A nanobody against a MarR family protein

Our starting design is a nanobody that meets its target with all three CDR loops and a little framework. The target is a MarR family protein from Planctomycetes bacterium Poly30. All the structures and binding effects we discuss come from computation, not measurement.

The target sequence: MALKPQDLVVCLQLALPDYPEEWTYPELAGRLKLSISESNAATHRASAARLLTSGSGRSEKPRPVRASLLRFLEGGVPFAFYAHPGEMVRGVPTAHWAPPLSEQLVAMPQSLLVWPSAKGKARGQSLRPLYKTVPEAAAESESLYAALALVDALRVGRQRERKLAMSELSKLLESK

The starting nanobody: EVQLVESGGGLVQAGGSLRLSCVASGISIEDYQLAWYRQPPGNERDWVATIVLGFSFYADSVKGRFTVSRDNAKNTLYLQMNSLEPEDTATYYCWDIQNQIWGQGTLVTVSS

In silico complex, binder last:
């Protein structure tokens, strides 16, 4: 059993400080636009991969292991979940073409990168989302959208974009 | 041909308010990622605000004071600037990241 892209997204959502510590699988599934059964399976795989804690004998839900998550984002994601730009389509801007990185970067020679989706009307090269319903999930939460775009910058970006993405991800996932 | 035309700049006292407009032509602002930047005298352009996927993002220096919005029927992006400070003095630009086009800018001067 191997870690899947949606398992990373579960970890990200649970690690974002604006998501409640007390949650249910139906609530998480609704937020991430996954089935309840897939949300449950994703947390199980993520716990097995040590990106989430294992639940104790109580009703305690698994929690993100922040240090492990950041290490996986930096050293694992660019290889395990790499992506390449595809055809020109309409969709939702992602990677370094979405906030927060798009706010900092000067004009680039590349075309805009988008998740193909009826939810977005920007034209750009397609980037396959981590899972099919990522664009719908991103539309539910500003912080999740930012986190998913930063992950895509790790998946497709060069060294500079990846370094900036890690800096921003560390800030977004900061526990206070 | 894509064009962005800013307006609404002027001289205002500290603590005052202004509303900037950016009228787009050749594109639909609903379909494009548009942003506000500003260039203080003698300095580089700094990001101010962006609207994308229905979310509004702001630089820390303007949070709580500035509001970005759009009117799709008028094809216009707005920046409402409240509680203006002398440090907000700059030329304000509209930016289209997809076409990499700047507007001509509108000058805002905040006097103490």
């Amino acid at each position: 059993m191997a870690l899947k892209p949606q398992d990373l997204v579960v970890c990200l959502q649970l690690a974002l400080p604006d998501y409640p510590e007390e949650w249910t699988y139906p609530e998480l599934a609704g937020r991430l636009k996954l089935s309840i059964s897939e949300s449950n399976a994703a947390t199980h795989r993520a716990s097995a991969a040590r990106l989430l804690t294992s639940g104790s004998g109580r009703s305690e839900k698994p929690r993100p292991v922040r240090a492990s998550l950041l290490r996986f984002l930096e050293g694992g994601v660019p290889f395990a979940f790499y992506a390449h730009p595809g055809e020109m389509v309409r969709g939702v801007p992602t990677a370094h073409w979405a906030p927060p990185l798009s706010e900092q970067l000067v004009a680039m020679p590349q075309s805009l990168l988008v998740w193909p989706s009826a939810k977005g009307k920007a034209r750009g090269q397609s980037l396959r989302p981590l899972y099919k319903t990522v664009p719908e999930a991103a539309a539910e939460s500003e912080s999740l959208y930012a986190a998913l775009a930063l992950v895509d910058a790790l998946r497709v970006g060069r060294q500079r974009e990846r370094k900036l993405a890690m800096s921003e991800l560390s800030k977004l996932l900061e526990s206070k | 041909e894509v064009q962005l035309v800013e307006s609404g700049g002027g001289l205002v006292q500290a603590g005052g308010s202004l509303r900037l407009s950016c009228v787009a032509s050749g594109i639909s602002i609903e379909d494009y990622q548009l942003a506000w930047y500003r260039q203080p005298p003698g300095n580089e352009r700094d990001w101010v605000a962006t609207i994308v996927l229905g979310f509004s993002f702001y630089a820390d220096s303007v949070k709580g004071r500035f509001t970005v919005s759009r009117d799709n029927a008028k094809n216009t992006l707005y920046l409402q600037m409240n509680s203006l400070e002398p440090e907000d003095t700059a030329t304000y630009y509209c930016w289209d990241i997809q076409n990499q086009i700047w507007g001509q800018g509108t000058l805002v001067t905040v006097s103490s």

Numbering runs sequentially along each chain, without an antibody scheme. The binder's CDR1 touches target Lys121, Trp97 and Ser102. CDR2 lies against target Pro93, Pro99 and the stretch from Ala138 to Tyr145. CDR3 reaches target Met108, Leu112 and Arg123, while framework Tyr37 and Trp47 meet target Glu103. Each trial alters the working design, the best so far, and is compared with it.

We begin in CDR3 with p.Gln98Glu, which ranks below the working design for predicted binding. Gln98 touches target Leu112 and hydrogen-bonds to the backbone of target Arg123. Glutamate merely rests against that arginine, perhaps because it lacks the amide's hydrogen-bond donor. Binder Tyr37 also loses its bond to the target's Glu103 backbone. We keep glutamine.

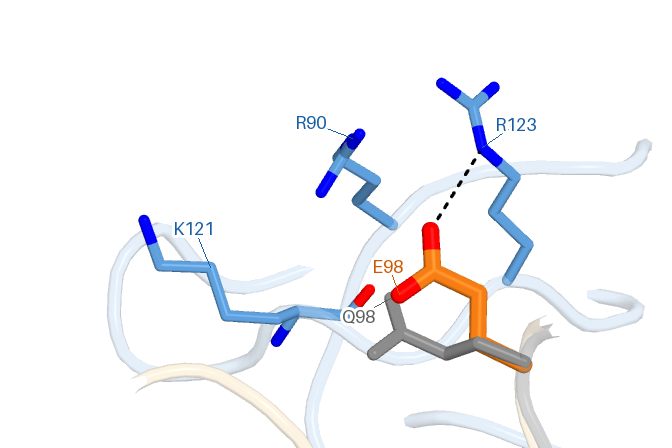
Here p.Gln98Glu appears near target Lys121 and Arg123, with the old binder laid onto the new pose, the old side chain gray, the new one orange and target residues blue. These views use one predicted model apiece and draw its polar contacts as dashes; the text counts only contacts that most of the models share.

Nearby, p.Gln100Leu probably impairs binding, according to the prediction. Gln100 hydrogen-bonds to the backbone of target Met108, whereas leucine only leans on target Pro109. A greasy contact seems a poor exchange for that bond, so Gln100 stays.

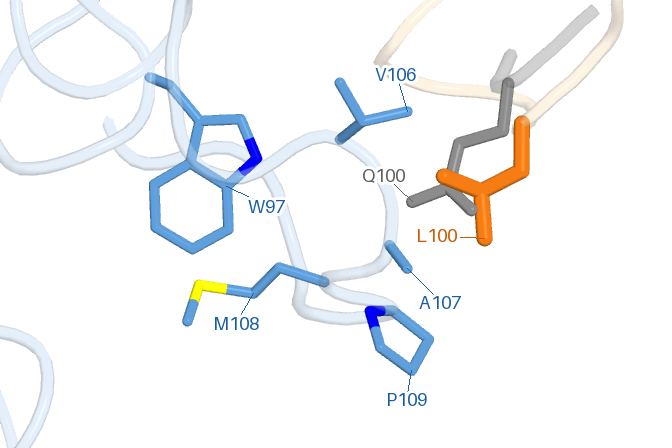
The p.Gln100Leu substitution beside target Met108 and Pro109.

With p.Phe55His in CDR2, the modelled binder may well bind more avidly. Histidine preserves phenylalanine's contacts with target Ala139, Ser141, Glu142 and Tyr145, and adds a hydrogen bond to the backbone of target Ala138. Binder Phe57 gains contact with Tyr145 too. A flat ring with polar nitrogens plausibly suits this partly polar patch, and His55 enters the working design.

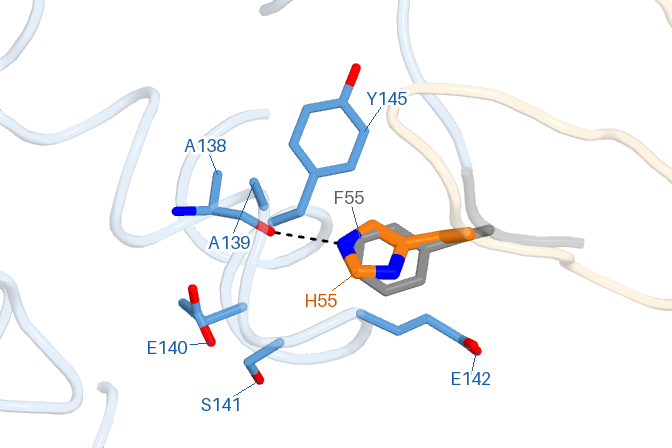
The p.Phe55His substitution among target Ala138, Ala139, Glu142 and Tyr145.

Should p.Ile97Phe be adopted in CDR3, the target is expected to be held more tightly. Isoleucine touches target Trp97, Ser102 and Met108, while phenylalanine touches only Ser102, so the local contacts do not explain the gain. A new hydrogen bond from binder Thr50 to target Glu103 may contribute. We carry Phe97 forward.

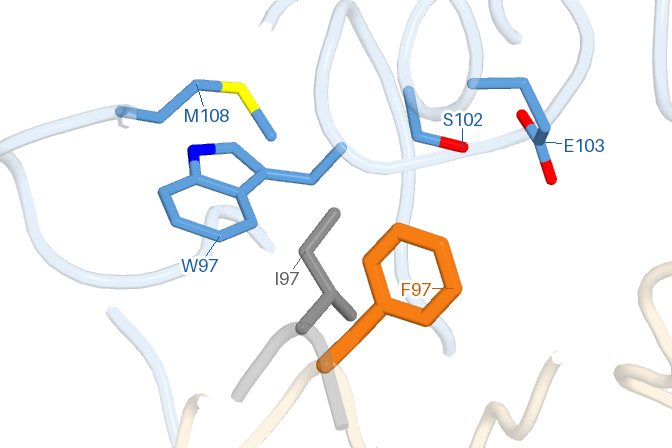
The p.Ile97Phe substitution near target Trp97, Ser102 and Met108.

With p.Thr50Lys and p.Gln98Tyr together, the binder's predicted hold loosens sharply. Beforehand, Thr50 in CDR2 bonds to target Glu103, and Gln98 touches target Leu112 and bonds to the Arg123 backbone. Afterwards, the binder cannot be placed reliably. Either larger side chain might disturb the fit, but we cannot tell which, and we take neither.

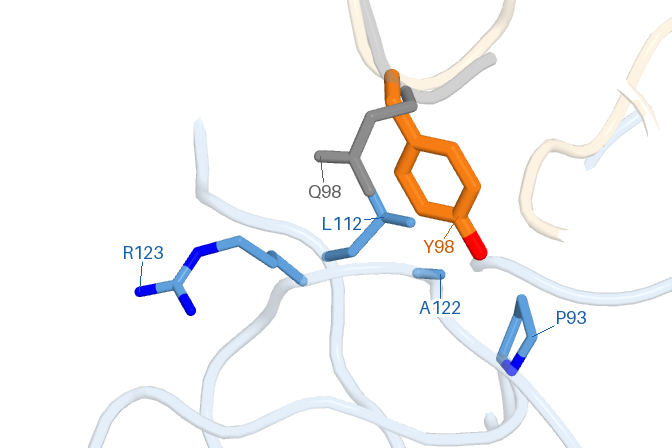
The p.Gln98Tyr substitution near target Leu112 and Arg123, with the variant laid onto the earlier design's pose.

Benchmarked against the working design, the variant with p.Gln33Tyr and p.Gln100Lys ranks higher for predicted binding. In CDR1, Tyr33 retains glutamine's hydrogen bond to the target's Trp97 backbone, gives up the one to Ser102, and lies against Pro93 and Leu112. Lys100 runs along target Met108 and Pro109, bonding to the backbone of Gln110 instead of Met108. Binder Thr50 loses its bond to target Glu103. Both newcomers combine nonpolar surface with a polar tip, which may be the advantage. We keep both, without being able to divide the credit.

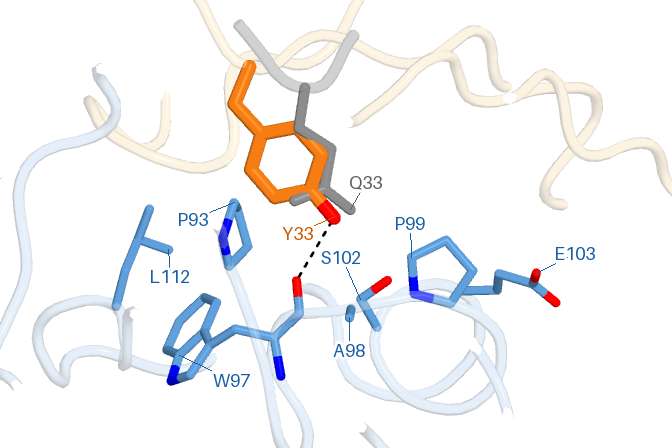
The p.Gln33Tyr substitution among target Pro93, Trp97 and Leu112.

Next, p.Gln98Phe probably impairs binding severely, the model suggests. The ring meets target Met88 and Arg123 but cannot make glutamine's bond to the Arg123 backbone. CDR1 picks up contacts, yet binder Tyr37 loses its bond to target Glu103. As with glutamate, the lost hydrogen bonds seem to matter most. Gln98 remains.

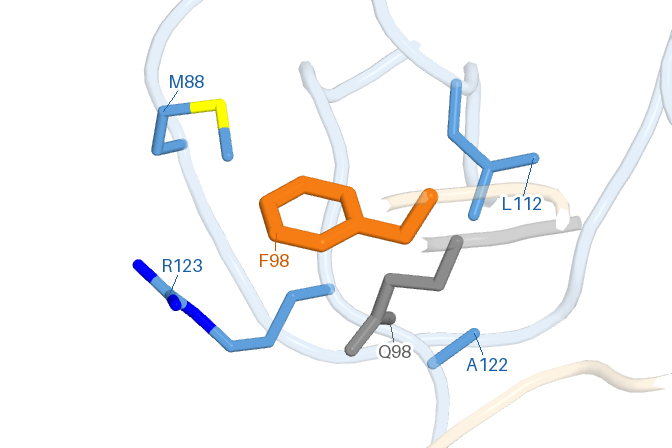
The p.Gln98Phe substitution beside target Met88 and Arg123.

With p.His55Ile and p.Lys100Asn, the binder may well bind far less avidly in the prediction. His55 and Lys100 bond to the target backbone at Ala138 and Gln110, respectively, while the variant has no trustworthy placement. Isoleucine cannot make histidine's bond, and asparagine lacks lysine's reach, so either could be responsible. Both are dropped.

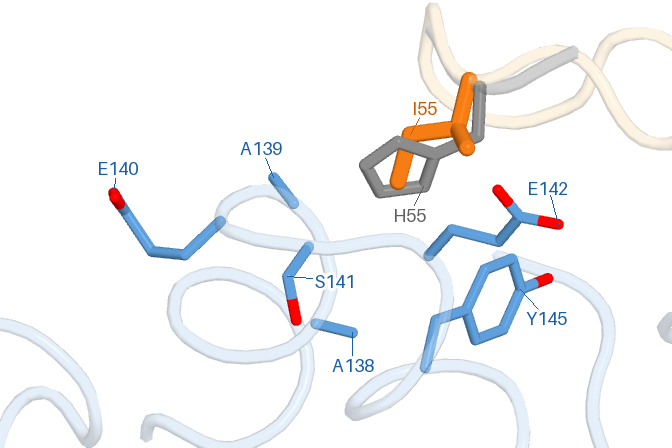
The p.His55Ile substitution near target Ala138, Glu142 and Tyr145.

Should p.Asp31Tyr be adopted in CDR1, the target is predicted to be held about as tightly. Asp31 by now forms a salt bridge with target Arg90. Tyrosine instead lies against Arg90 and Lys121, and binder Glu30 also touches that lysine. Ring contact apparently makes up for the lost charge pair, and no more. We stay with aspartate.

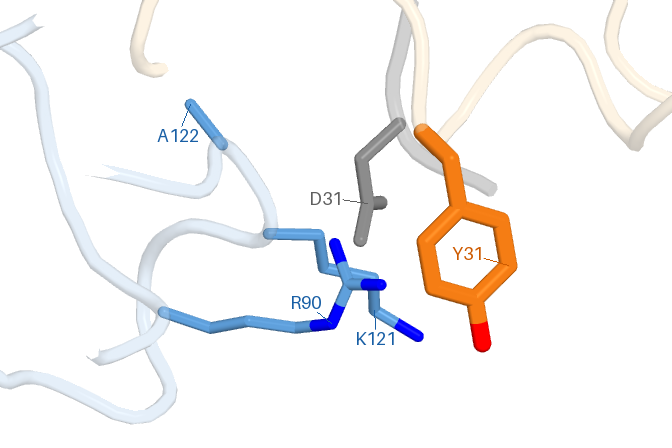
The p.Asp31Tyr substitution beside target Arg90 and Lys121.

With p.Gly54Thr and p.Phe97Ala, the computed hold on the target weakens greatly. In CDR2, where glycine has no steady contact, Thr54 bonds to the backbone of target Ala139. Ala97 touches target Trp97 instead of Ser102. Meanwhile, binder Tyr37 and Gln98 lose their bonds to the target backbone, and binder Leu53 leaves target Tyr145. Losing either glycine's flexibility or the ring's bulk could unsettle the interface, and we retain both original residues.

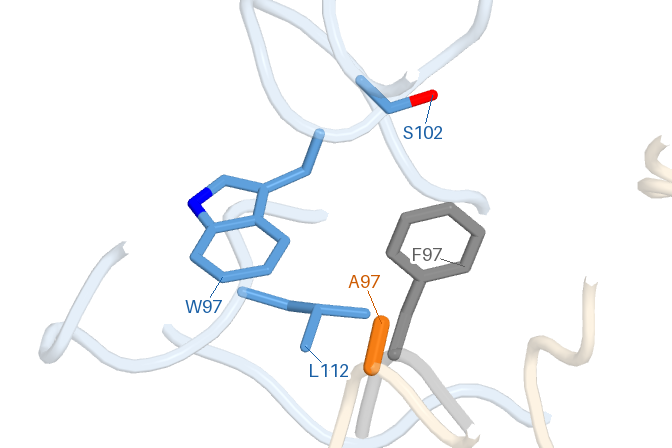
The p.Phe97Ala substitution near target Trp97 and Ser102.

Set against the working design, p.Val52Ile in CDR2 ranks lower for predicted binding. Both side chains touch target Pro93, Pro99 and Tyr145, so the contacts offer no explanation. Perhaps this hydrophobic spot has no room for an extra carbon. Val52 stays.

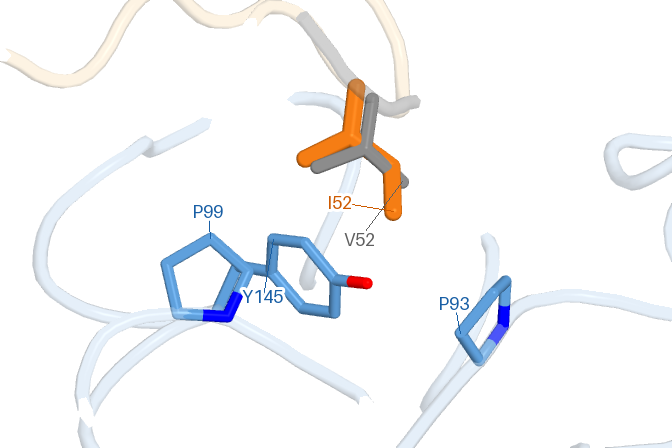
The p.Val52Ile substitution among target Pro93, Pro99 and Tyr145.

Further along CDR2, p.Phe57Asp probably weakens predicted binding a great deal. Phe57 rests against target Pro99, Glu142 and Tyr145, but with aspartate no dependable pose emerges. We remove a ring and introduce negative charge near a target glutamate, and both could hurt. We keep phenylalanine.

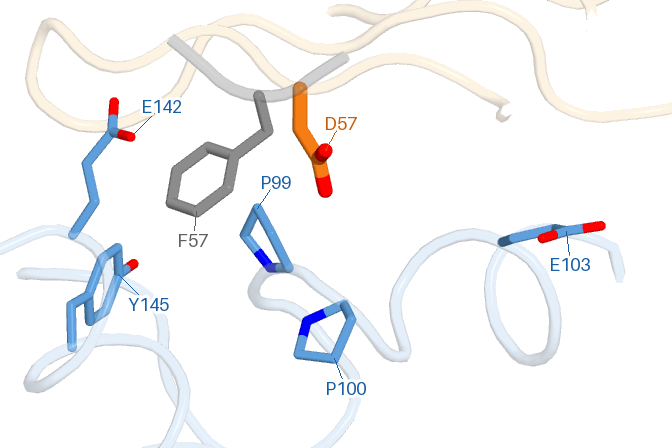
The p.Phe57Asp substitution near target Pro99, Glu142 and Tyr145.

With p.Phe57Asn and p.Lys100Trp, the modelled binder may well bind much less avidly. Its position becomes too uncertain for us to read new contacts. Asparagine removes the ring from target Pro99 and Tyr145, and tryptophan replaces the flexible chain that reaches target Gln110. The missing ring is a suspect, though this trial cannot isolate it. Neither substitution goes forward.

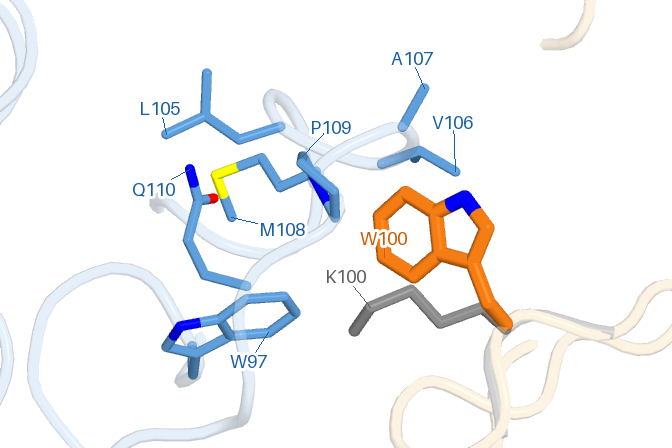
The p.Lys100Trp substitution near target Met108, Pro109 and Gln110, with the variant laid onto the earlier design's pose.

Should p.Glu30Gln and p.Phe57Trp be adopted, we expect the target to be held about equally tightly. In CDR1, Glu30 currently has no steady partner, whereas Gln30 hydrogen-bonds to target Lys121. Trp57 preserves phenylalanine's contacts with target Pro99, Glu142 and Tyr145. A larger ring looks tolerable, although opposing effects could cancel. The working design stands.

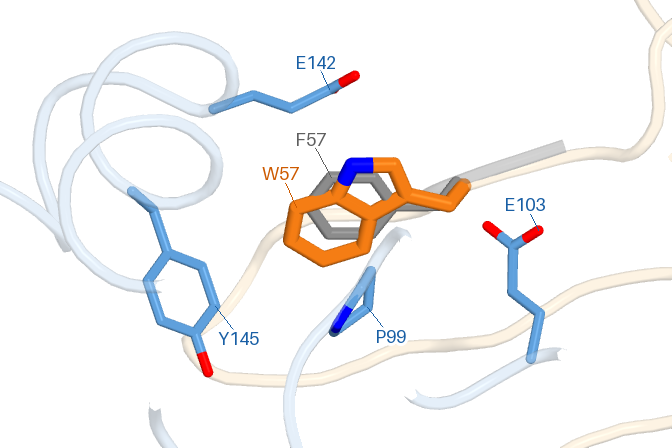
The p.Phe57Trp substitution among target Pro99, Glu142 and Tyr145.

With p.Phe57Ser, the predicted hold slackens markedly. Serine hydrogen-bonds to target Glu103 but abandons Pro99, Glu142 and Tyr145, and binder Lys100 slips off target Pro109. Since serine is uncharged, losing the ring appears costly in itself. Phe57 remains.

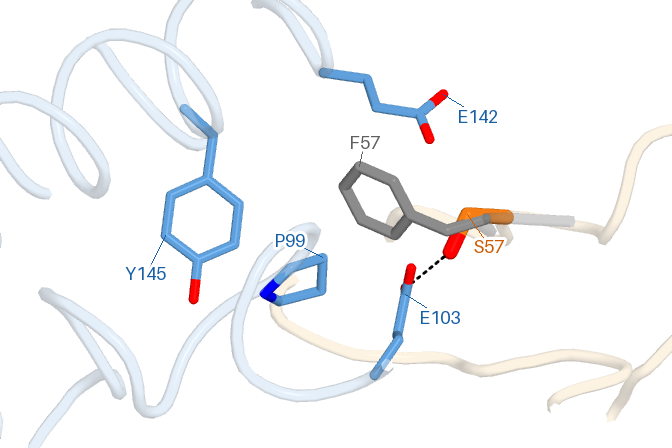
The p.Phe57Ser substitution near target Pro99, Glu103 and Tyr145.

Compared with the working design, the CDR3 pair p.Trp95Met and p.Phe97Leu ranks lower for predicted binding. Trp95 lies against target Val106, which methionine only grazes. Phe97 meets target Ser102, while leucine just brushes target Leu112. Binder Tyr37 again loses its bond to target Glu103. The smaller side chains may underfill this region, though we cannot separate their effects. We keep both rings.

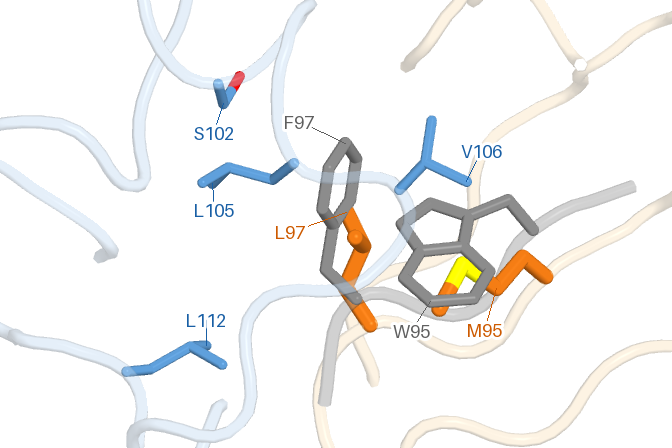
The p.Trp95Met and p.Phe97Leu substitutions near target Ser102, Val106 and Leu112.

Back in CDR2, p.Phe57Tyr probably impairs binding, by the computed comparison. Tyrosine keeps the contacts with target Pro99, Glu142 and Tyr145 and adds a hydrogen bond to the Glu142 backbone, so the contacts do not account for the loss. Possibly the hydroxyl sheds water at a cost its bond cannot repay. Phenylalanine stays.

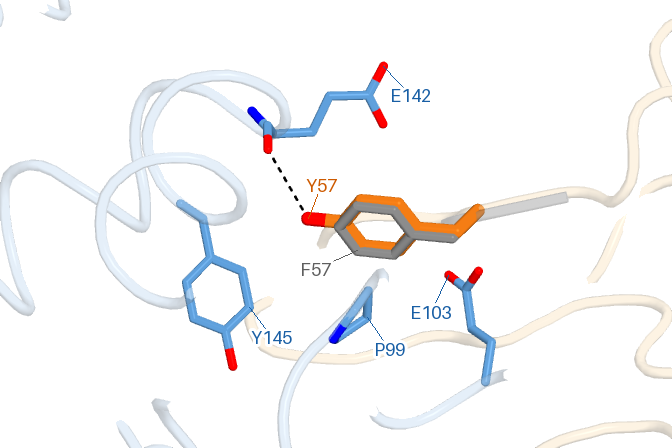
The p.Phe57Tyr substitution beside target Pro99, Glu142 and Tyr145.

Our best design therefore carries p.Gln33Tyr, p.Phe55His, p.Ile97Phe and p.Gln100Lys. It ranks far above the start for predicted binding, and its interface is modelled with confidence.

The final sequence: EVQLVESGGGLVQAGGSLRLSCVASGISIEDYYLAWYRQPPGNERDWVATIVLGHSFYADSVKGRFTVSRDNAKNTLYLQMNSLEPEDTATYYCWDFQNKIWGQGTLVTVSS

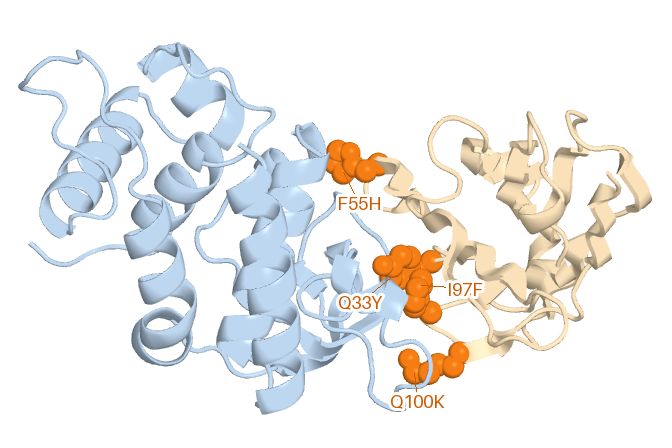
The whole final complex, with the target pale blue, the binder pale orange and side chains that differ from the start as orange spheres.

So what does this target want? The predictions favor a hydrophobic CDR2 against target Pro93, Pro99 and Tyr145, with a compact valine at binder position 52 and phenylalanine at 57, where tryptophan may be tolerated. In CDR3 they favor Phe97 against target Ser102, and retaining Trp95 against target Val106, though that residue is never varied alone.

They also favor side chains that both fit the surface and bond to the target's backbone: His55 to Ala138, Gln98 to Arg123 and, as a pair, Tyr33 to Trp97 and Lys100 to Gln110. Binder Tyr37's bond to the Glu103 backbone seems worth protecting, since several weaker variants lose it. Binder positions 30 and 31 look more forgiving.

The predictions argue against small polar or acidic residues at binder position 57, acidic or aromatic replacements at 98, leucine at 100 and extra bulk at 52. And as Tyr57 shows, an added hydrogen bond does not by itself mean stronger predicted binding.